Target, a BetI-type transcriptional repressor C-terminal domain-containing protein from an Actinomycetota bacterium: MRYLVEEDVAYQKVWLELQALAWSQPGLRERVARVHGEWRGVLLEAFERARVEHSIDIPVGVLVTLVTTFNEGVILNRASGISDGHAELLEWIERWLGDGDRGAQ

Starting binder, a nanobody numbered sequentially along its chain: QVQLQESGGGLVQAGGSLRLSCAASGRTLIAITMGWFRQAPGKEREFVTAISLPGDSTNYADSVKGRFTISRDNAKNTAYLQMNSLKPEDTAVYYCAGTILMGPLLEEDVQYWGQGTQVTVSS

Backbone model:
Amino acid sequence: MRYLVEEDVAYQKVWLELQALAWSQPGLRERVARVHGEWRGVLLEAFERARVEHSIDIPVGVLVTLVTTFNEGVILNRASGISDGHAELLEWIERWLGDGDRGAQ
Amino acid sequence: QVQLQESGGGLVQAGGSLRLSCAASGRTLIAITMGWFRQAPGKEREFVTAISLPGDSTNYADSVKGRFTISRDNAKNTAYLQMNSLKPEDTAVYYCAGTILMGPLLEEDVQYWGQGTQVTVSS
Repeated sequence: MRYLVEEDVAYQKVWLELQALAWSQPGLRERVARVHGEWRGVLLEAFERARVEHSIDIPVGVLVTLVTTFNEGVILNRASGISDGHAELLEWIERWLGDGDRGAQ
Repeated sequence: QVQLQESGGGLVQAGGSLRLSCAASGRTLIAITMGWFRQAPGKEREFVTAISLPGDSTNYADSVKGRFTISRDNAKNTAYLQMNSLKPEDTAVYYCAGTILMGPLLEEDVQYWGQGTQVTVSS
């Protein structure tokens, strides 16, 4: 609790503000999309390794989309002081991915 | 099952350096944010530093800024903490931590903890 760092919150706020500006500015929208594409590429590579190592029967694109969408939702909710359900969903995702390897269910 | 394994702790004289490693393995989904917490005897565990995947964004507690550097090798799924200009006040058990969440590494968001490695800085 006392380990929250205000600088990290400021970075998340700037990212949200840039995305909002992108809704009305086509050039900024393209740049935001390029940043997301670069992030997606990094995550696709990392998650493909994890998917293969753990025999997860989910397409890597679905995994990456789930994680990135969840993260943006968490960032937005926390900006409004909402954190209900985030920890539980994290635990469920981890268990679901581990259980999907055949032997856990 | 412990999914993070720390190494590199030990005893060092003030002004010296140590490098900690934290390897993620097993059933761990890659941690988007990795970092370090520490706990000195009789004190609460406190944040030290974190690094997050998009862009390798870093964050440091004020007490270690300029002295500690975090990095990661995503091919090895490993984080490193270079600790320079060590002080007796840095003596603690250092815990590696990881999560799939981006942004600040909040203790309540940590999904994966290491076992802890002792760092002792003598005068």

The site is mostly helical. The binder's CDR1 loop lies against target Phe47, Ala50, His54 and Leu97, while CDR2 reaches target Trp39, Leu43 and Asp8. CDR3 meets target Phe70 and Leu90, hydrogen-bonds to Asn71 and forms a salt bridge with Arg78.

Every structure and effect described here is computed, not measured. Mutations are always in the binder, and each design is compared with the parent sequence, the best so far.

## Design 1

Q: What is your best estimate: does Ile30Pro/Met102Thr strengthen, weaken or preserve binding?

A: It strengthens it, by this estimate, and becomes the parent sequence. Binder Ile30 packs against target Phe47; proline adds Ala46 and Ala50, suggesting that its compact ring suits this helix face. Binder Thr102 keeps methionine's packing and backbone hydrogen bond with target Asn71. Neither mutation can be credited alone.

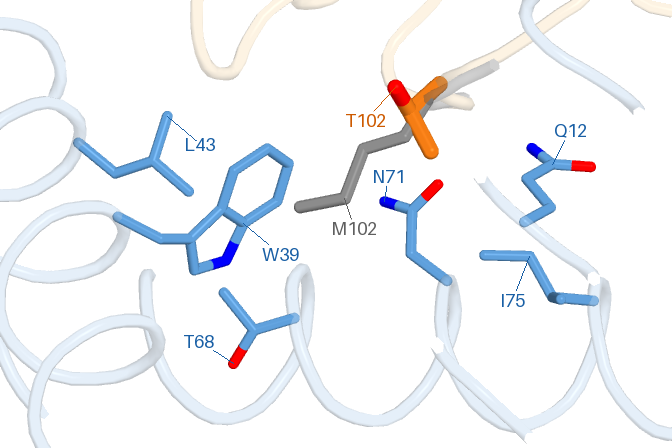
Met102Thr near target Gln12, Trp39 and Asn71, with the old side chain gray, the new one orange and target residues blue. Each close-up shows one of several predicted models, with close polar atoms joined by dashes; the text follows the consensus of the predictions, so the two can differ.

## Design 2

Q: With Leu29Val/Ser57Tyr, is the binder predicted to become less sticky?

A: Yes, less sticky in the model. Binder Val29 keeps leucine's contact with target Leu97 but loses Phe47, probably through shorter reach. Binder Ser57 has no steady partner, whereas tyrosine meets target Asp8 and Tyr11, yet the pair still falls short.

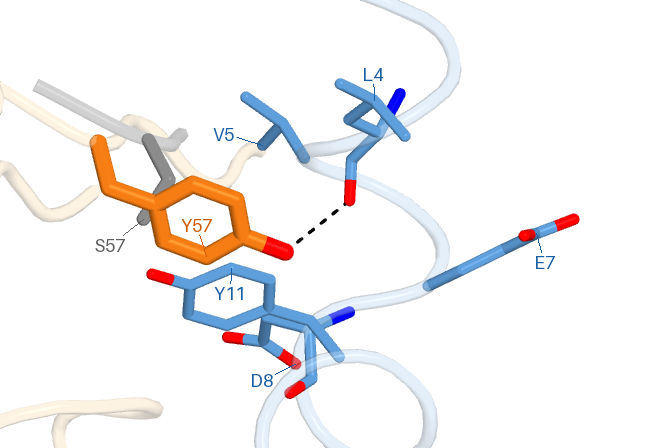
Ser57Tyr beside target Asp8 and Tyr11.

## Design 3

Q: Is Leu29Arg/Gln111Asp expected to enhance binding?

A: No, predicted binding falls sharply, and the binder cannot be placed reliably. In the parent sequence, Leu29 rests on target Phe47 and Leu97, and Gln111 on target Leu90. Either new charge could be costly against these hydrophobic residues.

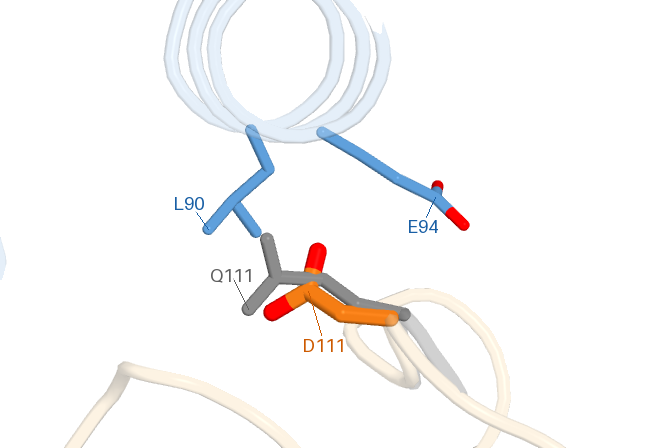
Gln111Asp, laid onto the parent's pose, near target Leu90 and Glu94.

## Design 4

Q: Would you estimate that Arg27Trp/Leu101Ile strengthens, weakens or preserves binding?

A: It weakens it, by this estimate. Binder Arg27 packs against target His54, which tryptophan only grazes. Binder Ile101 keeps target Phe70 but loses leucine's contacts with Val74 and Leu90, so side-chain branching may matter here.

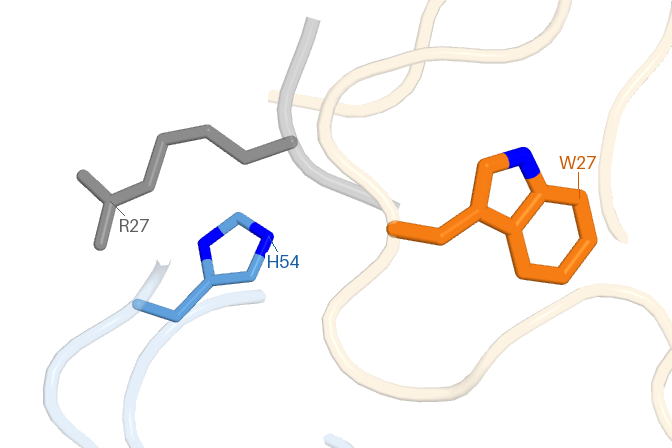
Arg27Trp near target His54, with the old binder laid onto the new pose.

## Design 5

Q: Does Pro54Thr/Leu106Tyr make the modelled binder less sticky?

A: No, it is predicted to be stickier, and becomes the parent sequence. Binder Thr54 loosens proline's contact with target Trp39, which neighbouring Leu53 takes up. Binder Leu106 only brushes target Arg78, while tyrosine packs against both Arg78 and Val5. An aromatic ring plausibly suits arginine's flat, charged end, though its effect is not isolated.

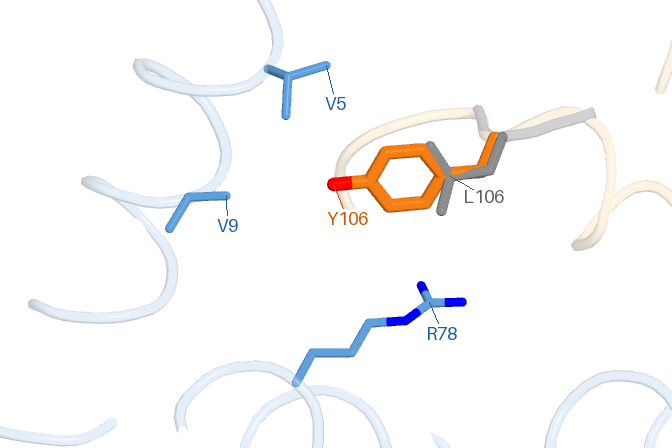
Leu106Tyr beside target Val5, Val9 and Arg78.

## Design 6

Q: Does Pro30Val/Pro104Gly enhance predicted binding?

A: No, the model has it reducing binding. Binder Val30 keeps target Ala46 and Phe47 but loses Ala50. Binder Gly104 gives up proline's packing on target Val5 and Asp8. Removing the prolines may also loosen their loops.

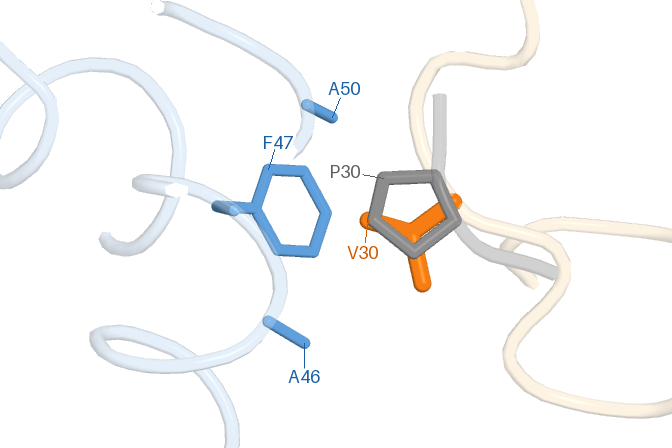
Pro30Val beside target Ala46, Phe47 and Ala50.

## Design 7

Q: By your estimate, is binding strengthened, weakened or preserved with Leu29Ser/Ile100Ser?

A: Greatly weakened, by this estimate, with no dependable pose. In the parent sequence, Leu29 covers target Phe47 and Leu97, and Ile100 covers target Val67 and Leu90. Serine is probably too small and polar to replace that packing.

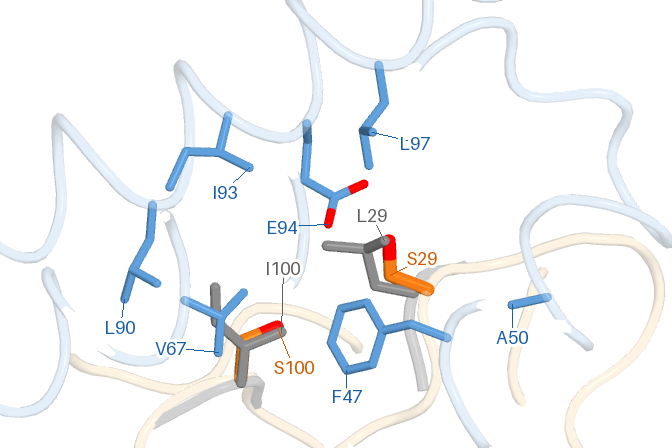
Leu29Ser/Ile100Ser, laid onto the parent's pose, near target Phe47, Val67, Leu90 and Leu97.

## Design 8

Q: With Leu101Tyr/Pro104Val, should we expect a less sticky binder?

A: Yes, it is predicted to be less sticky. Binder Tyr101 keeps leucine's contacts with target Phe70 and Leu90 and adds Val74 and Arg78. Binder Val104 keeps target Asp8 but loses Val5, and binder Arg27 loses its hydrogen bond to target Leu97. Added contacts need not mean a better design.

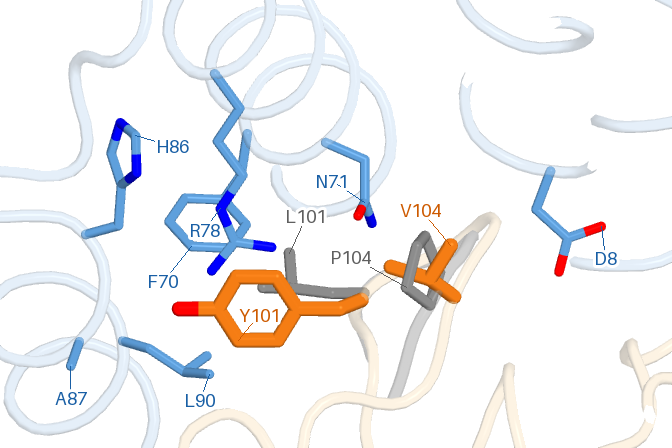
Leu101Tyr/Pro104Val near target Asp8, Phe70, Arg78 and Leu90.

## Design 9

Q: Does Arg27Lys/Thr28Gln enhance binding in the model?

A: No, predicted binding is about the same, and the parent sequence stays. Binder Lys27 loses arginine's salt bridge to target Asp101 and hydrogen bond to Leu97. Binder Gln28, like threonine, only skims target Ala50 and His54. These peripheral contacts seem to contribute little.

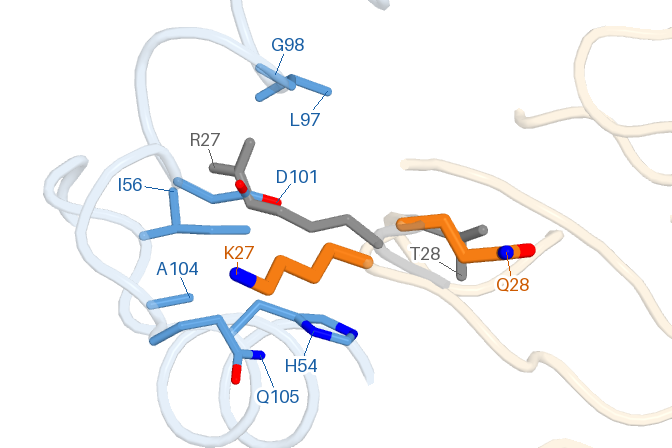
Arg27Lys/Thr28Gln near target His54, Leu97 and Asp101.

## Design 10

Q: What is your estimate for Leu101Asn: stronger, weaker or unchanged binding?

A: Much weaker, by this estimate, and the model settles on no convincing pose. Binder Leu101 packs against target Phe70 and Leu90. Asparagine is similar in size but polar, which points to a need for hydrophobic packing here.

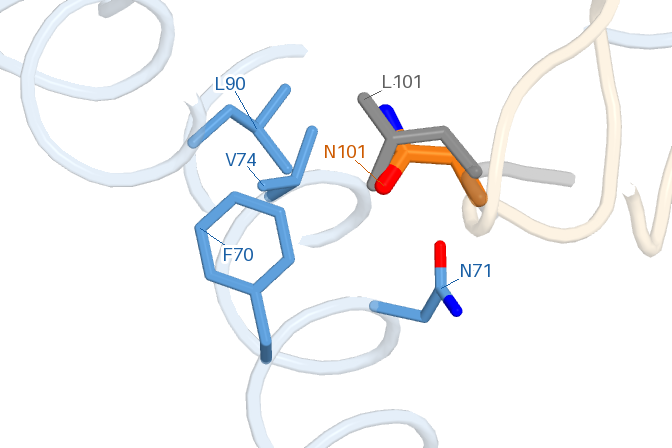
Leu101Asn near target Phe70, Val74 and Leu90.

## Design 11

Q: Is the Gly103Asp variant predicted to be less sticky?

A: Yes, far less sticky in the model. Binder Gly103 lies lightly against target Asp8 and Gln12; aspartate only grazes Gln12. The pose shifts, and binder Ile32 and Leu53 lose target Trp39. Crowding, repulsion from target Asp8 or lost backbone freedom could be responsible.

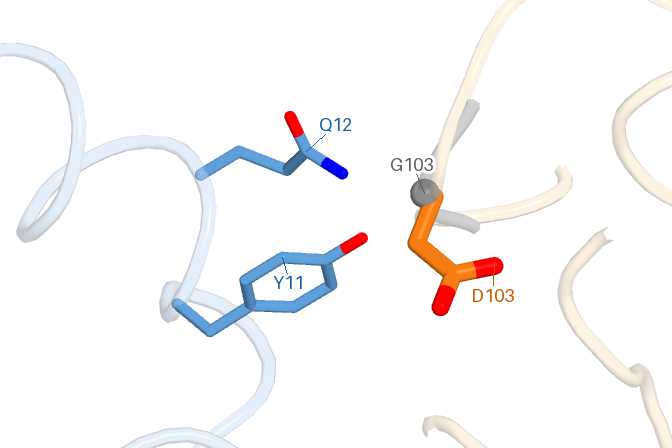
Gly103Asp beside target Tyr11 and Gln12.

## Design 12

Q: Would Ile32Ala/Pro104Phe enhance computed binding?

A: No, it greatly reduces predicted binding. Binder Ile32 packs against target Trp39, Leu43 and Phe47, while alanine holds no steady contact. Binder Phe104 trades target Val5 and Asp8 for Val74 and Ile75 as the pose shifts. Either the lost packing or the added bulk could be the cause.

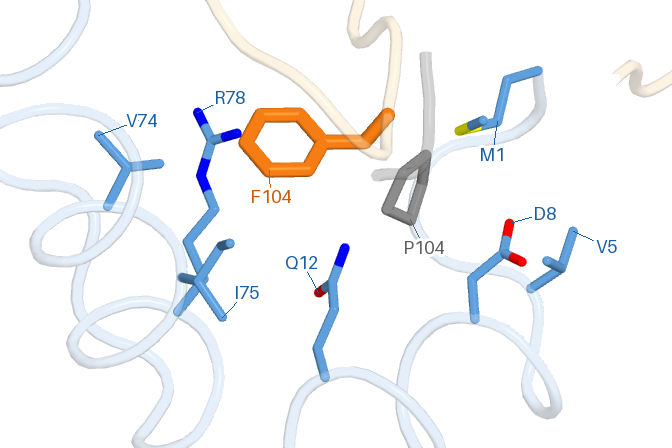
Pro104Phe among target Val5, Asp8, Val74 and Ile75.

## Design 13

Q: Would you estimate that Asp56Lys strengthens, weakens or preserves binding?

A: It strengthens it, by this estimate, and becomes the parent sequence. Binder Asp56 has no steady partner, but Lys56 hydrogen-bonds through its backbone to target Arg2. Binder Ser52 and Leu53 gain target Glu6, while Asn59 lets go of target Asp8. Swapping negative charge for positive may let CDR2 settle against the acidic stretch from target Glu6 to Asp8.

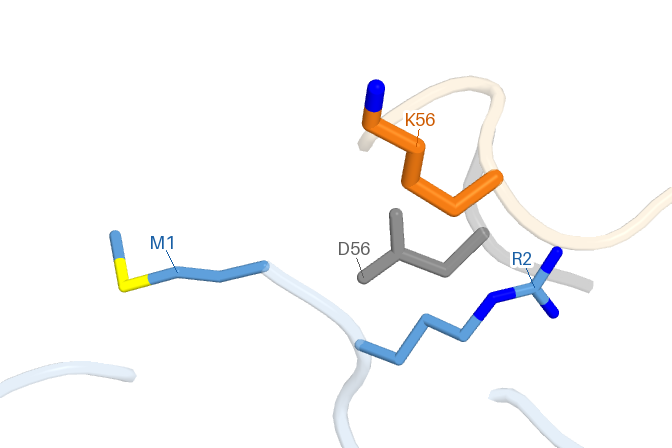
Asp56Lys beside target Met1 and Arg2.

## Design 14

Q: With Thr54Pro/Thr102Pro, does the modelled binder become less sticky?

A: Yes, it is predicted to be much less sticky, and the pose shifts. In the current parent sequence, Thr54 hydrogen-bonds to target Glu6, and Thr102 to target Val5, Gln12 and Asn71. Binder Pro54 moves to target Trp39, and Pro102 keeps only target Asn71. Proline has neither a hydroxyl nor a backbone NH, which likely explains the lost bonds.

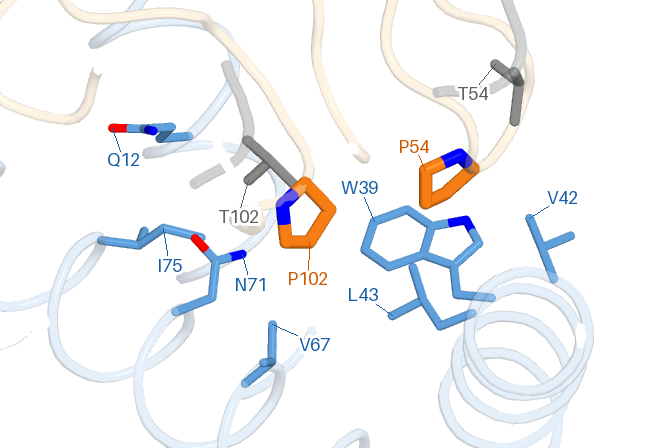
Thr54Pro/Thr102Pro near target Gln12, Trp39 and Asn71.

## Design 15

Q: Is Ile100Leu/Thr102Pro expected to enhance binding?

A: No, predicted binding drops steeply, leaving no trustworthy pose. In the parent sequence, Ile100 packs against target Val67 and Leu90, and both mutated residues bond to target Asn71 through their backbones. Pro102 recurs from the previous design and is a suspect, but leucine may also fit poorly.

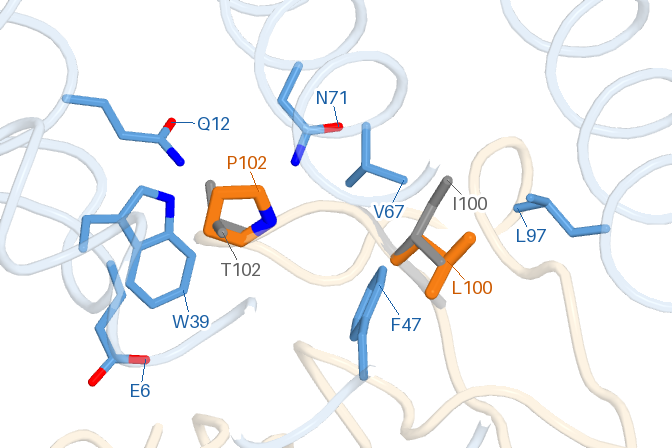
Ile100Leu/Thr102Pro, laid onto the parent's pose, near target Gln12, Val67 and Asn71.

## Design 16

Q: By your estimate, does Gly26Gln/Lys56Glu strengthen, weaken or preserve binding?

A: It weakens it, by this estimate. Binder Gln26 loses glycine's backbone hydrogen bond to target His54, and Glu56 loses lysine's to target Arg2. This fits the idea that acid at binder position 56 is unfavorable, although the other mutation may contribute.

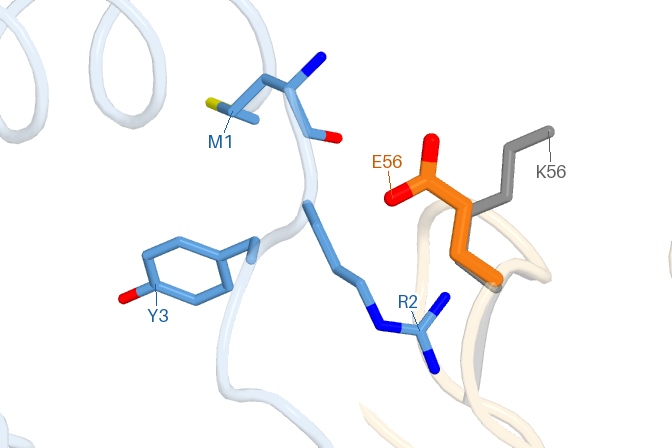
Lys56Glu near target Met1, Arg2 and Tyr3.

## Design 17

Q: Does Ser57Lys/Thr102His leave the binder less sticky in the model?

A: Yes, it is predicted to be less sticky. Binder Lys57 exchanges serine's hydrogen bond to target Glu6 for a salt bridge with Asp8. Binder His102 keeps its backbone bond to target Asn71 and adds Ile75, but loses threonine's bonds to Val5 and Gln12. The ring may be too large for that network.

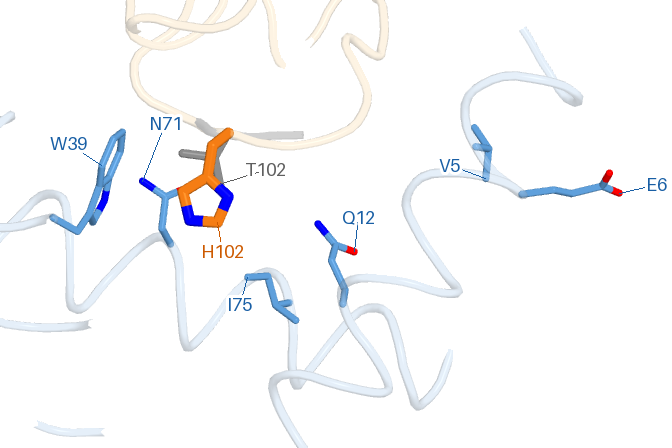
Thr102His among target Val5, Gln12, Asn71 and Ile75.

## Design 18

Q: Does Leu101Gln enhance predicted binding?

A: No, it reduces binding in the model. Binder Gln101 keeps target Phe70 and Leu90 but loses leucine's packing on Asn71 and Val74. As with asparagine, a polar amide seems ill suited to this largely hydrophobic spot.

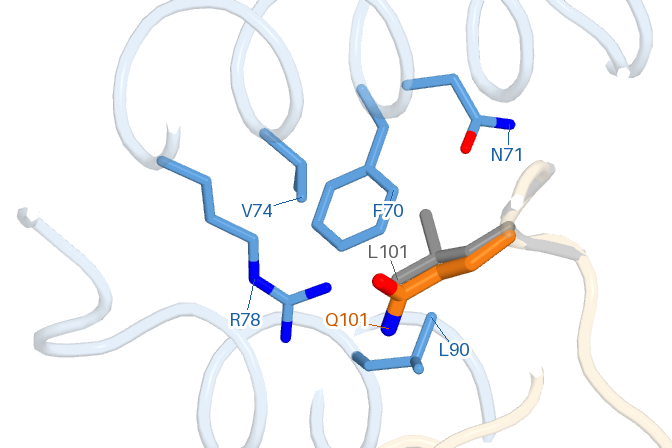
Leu101Gln among target Phe70, Asn71, Val74 and Leu90.

## Design 19

Q: What is your best estimate: does Gln111Trp strengthen, weaken or preserve binding?

A: It greatly weakens it, by this estimate. Binder Gln111 rests on target Leu90, and tryptophan adds Ile93, Glu94 and Leu97. Across the interface, however, binder Leu53 and Thr54 lose backbone bonds to target Glu6, and Thr102 loses its bond to target Val5. The local contacts do not explain the drop; the bulky ring may strain the wider fit.

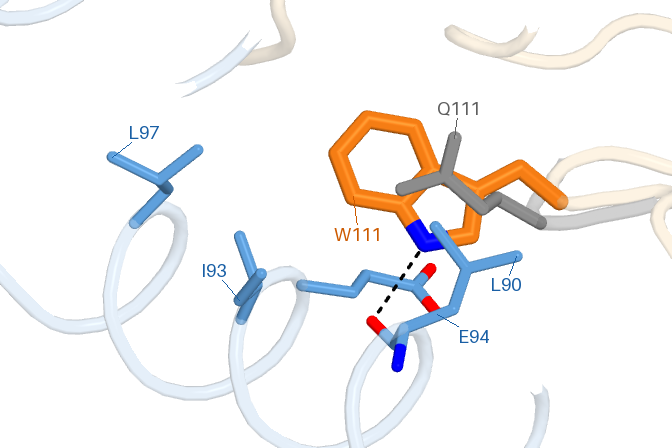
Gln111Trp beside target Leu90, Ile93, Glu94 and Leu97.

## The resulting binder

Design 13 is the best overall, carrying Ile30Pro/Pro54Thr/Asp56Lys/Met102Thr/Leu106Tyr. It is predicted to bind far better than the starting binder, with a confidently modelled interface.

Its sequence: QVQLQESGGGLVQAGGSLRLSCAASGRTLPAITMGWFRQAPGKEREFVTAISLTGKSTNYADSVKGRFTISRDNAKNTAYLQMNSLKPEDTAVYYCAGTILTGPLYEEDVQYWGQGTQVTVSS

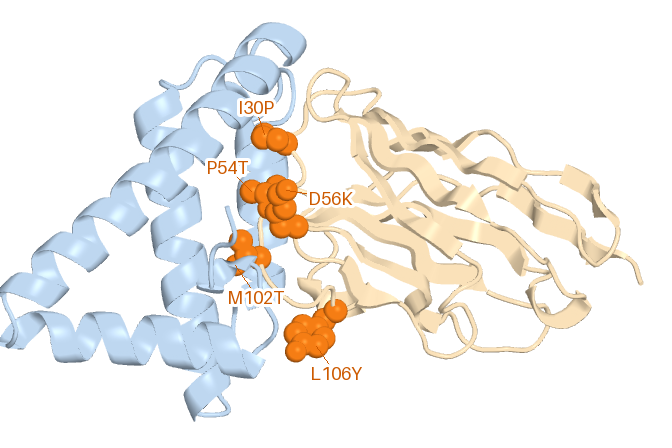
The final complex, with the target pale blue, the binder pale orange and side chains that differ from the start as orange spheres.

## What this target wants

The predictions favor well-fitted hydrophobic side chains on the target's helices. In CDR1, binder Leu29, Pro30 and Ile32 surround target Phe47. In CDR3, binder Ile100 and Leu101 cover target Val67, Phe70, Val74 and Leu90. The evidence is clearest for Leu101, where polar replacements are tested alone.

They also favor small hydrogen-bonding residues nearby: binder Thr102 linking target Val5, Gln12 and Asn71, and binder Thr54 and Ser57 at target Glu6. Lysine is preferred to an acid at binder position 56. The best design also keeps binder Gly103 and Pro104 near target Asp8, with Tyr106 and Asp109 against target Arg78. Binder positions 27 and 28 appear to tolerate modest changes.

The predictions argue against polar residues at binder position 101, aspartate at 103 and tryptophan at 111. With less certainty, because the mutations come in pairs, they also disfavor shrinking or charging Leu29, shrinking Ile32 or Ile100, replacing Pro104 and putting proline at 102. New contacts appear to be a poor trade when they disturb the existing packing and hydrogen bonds.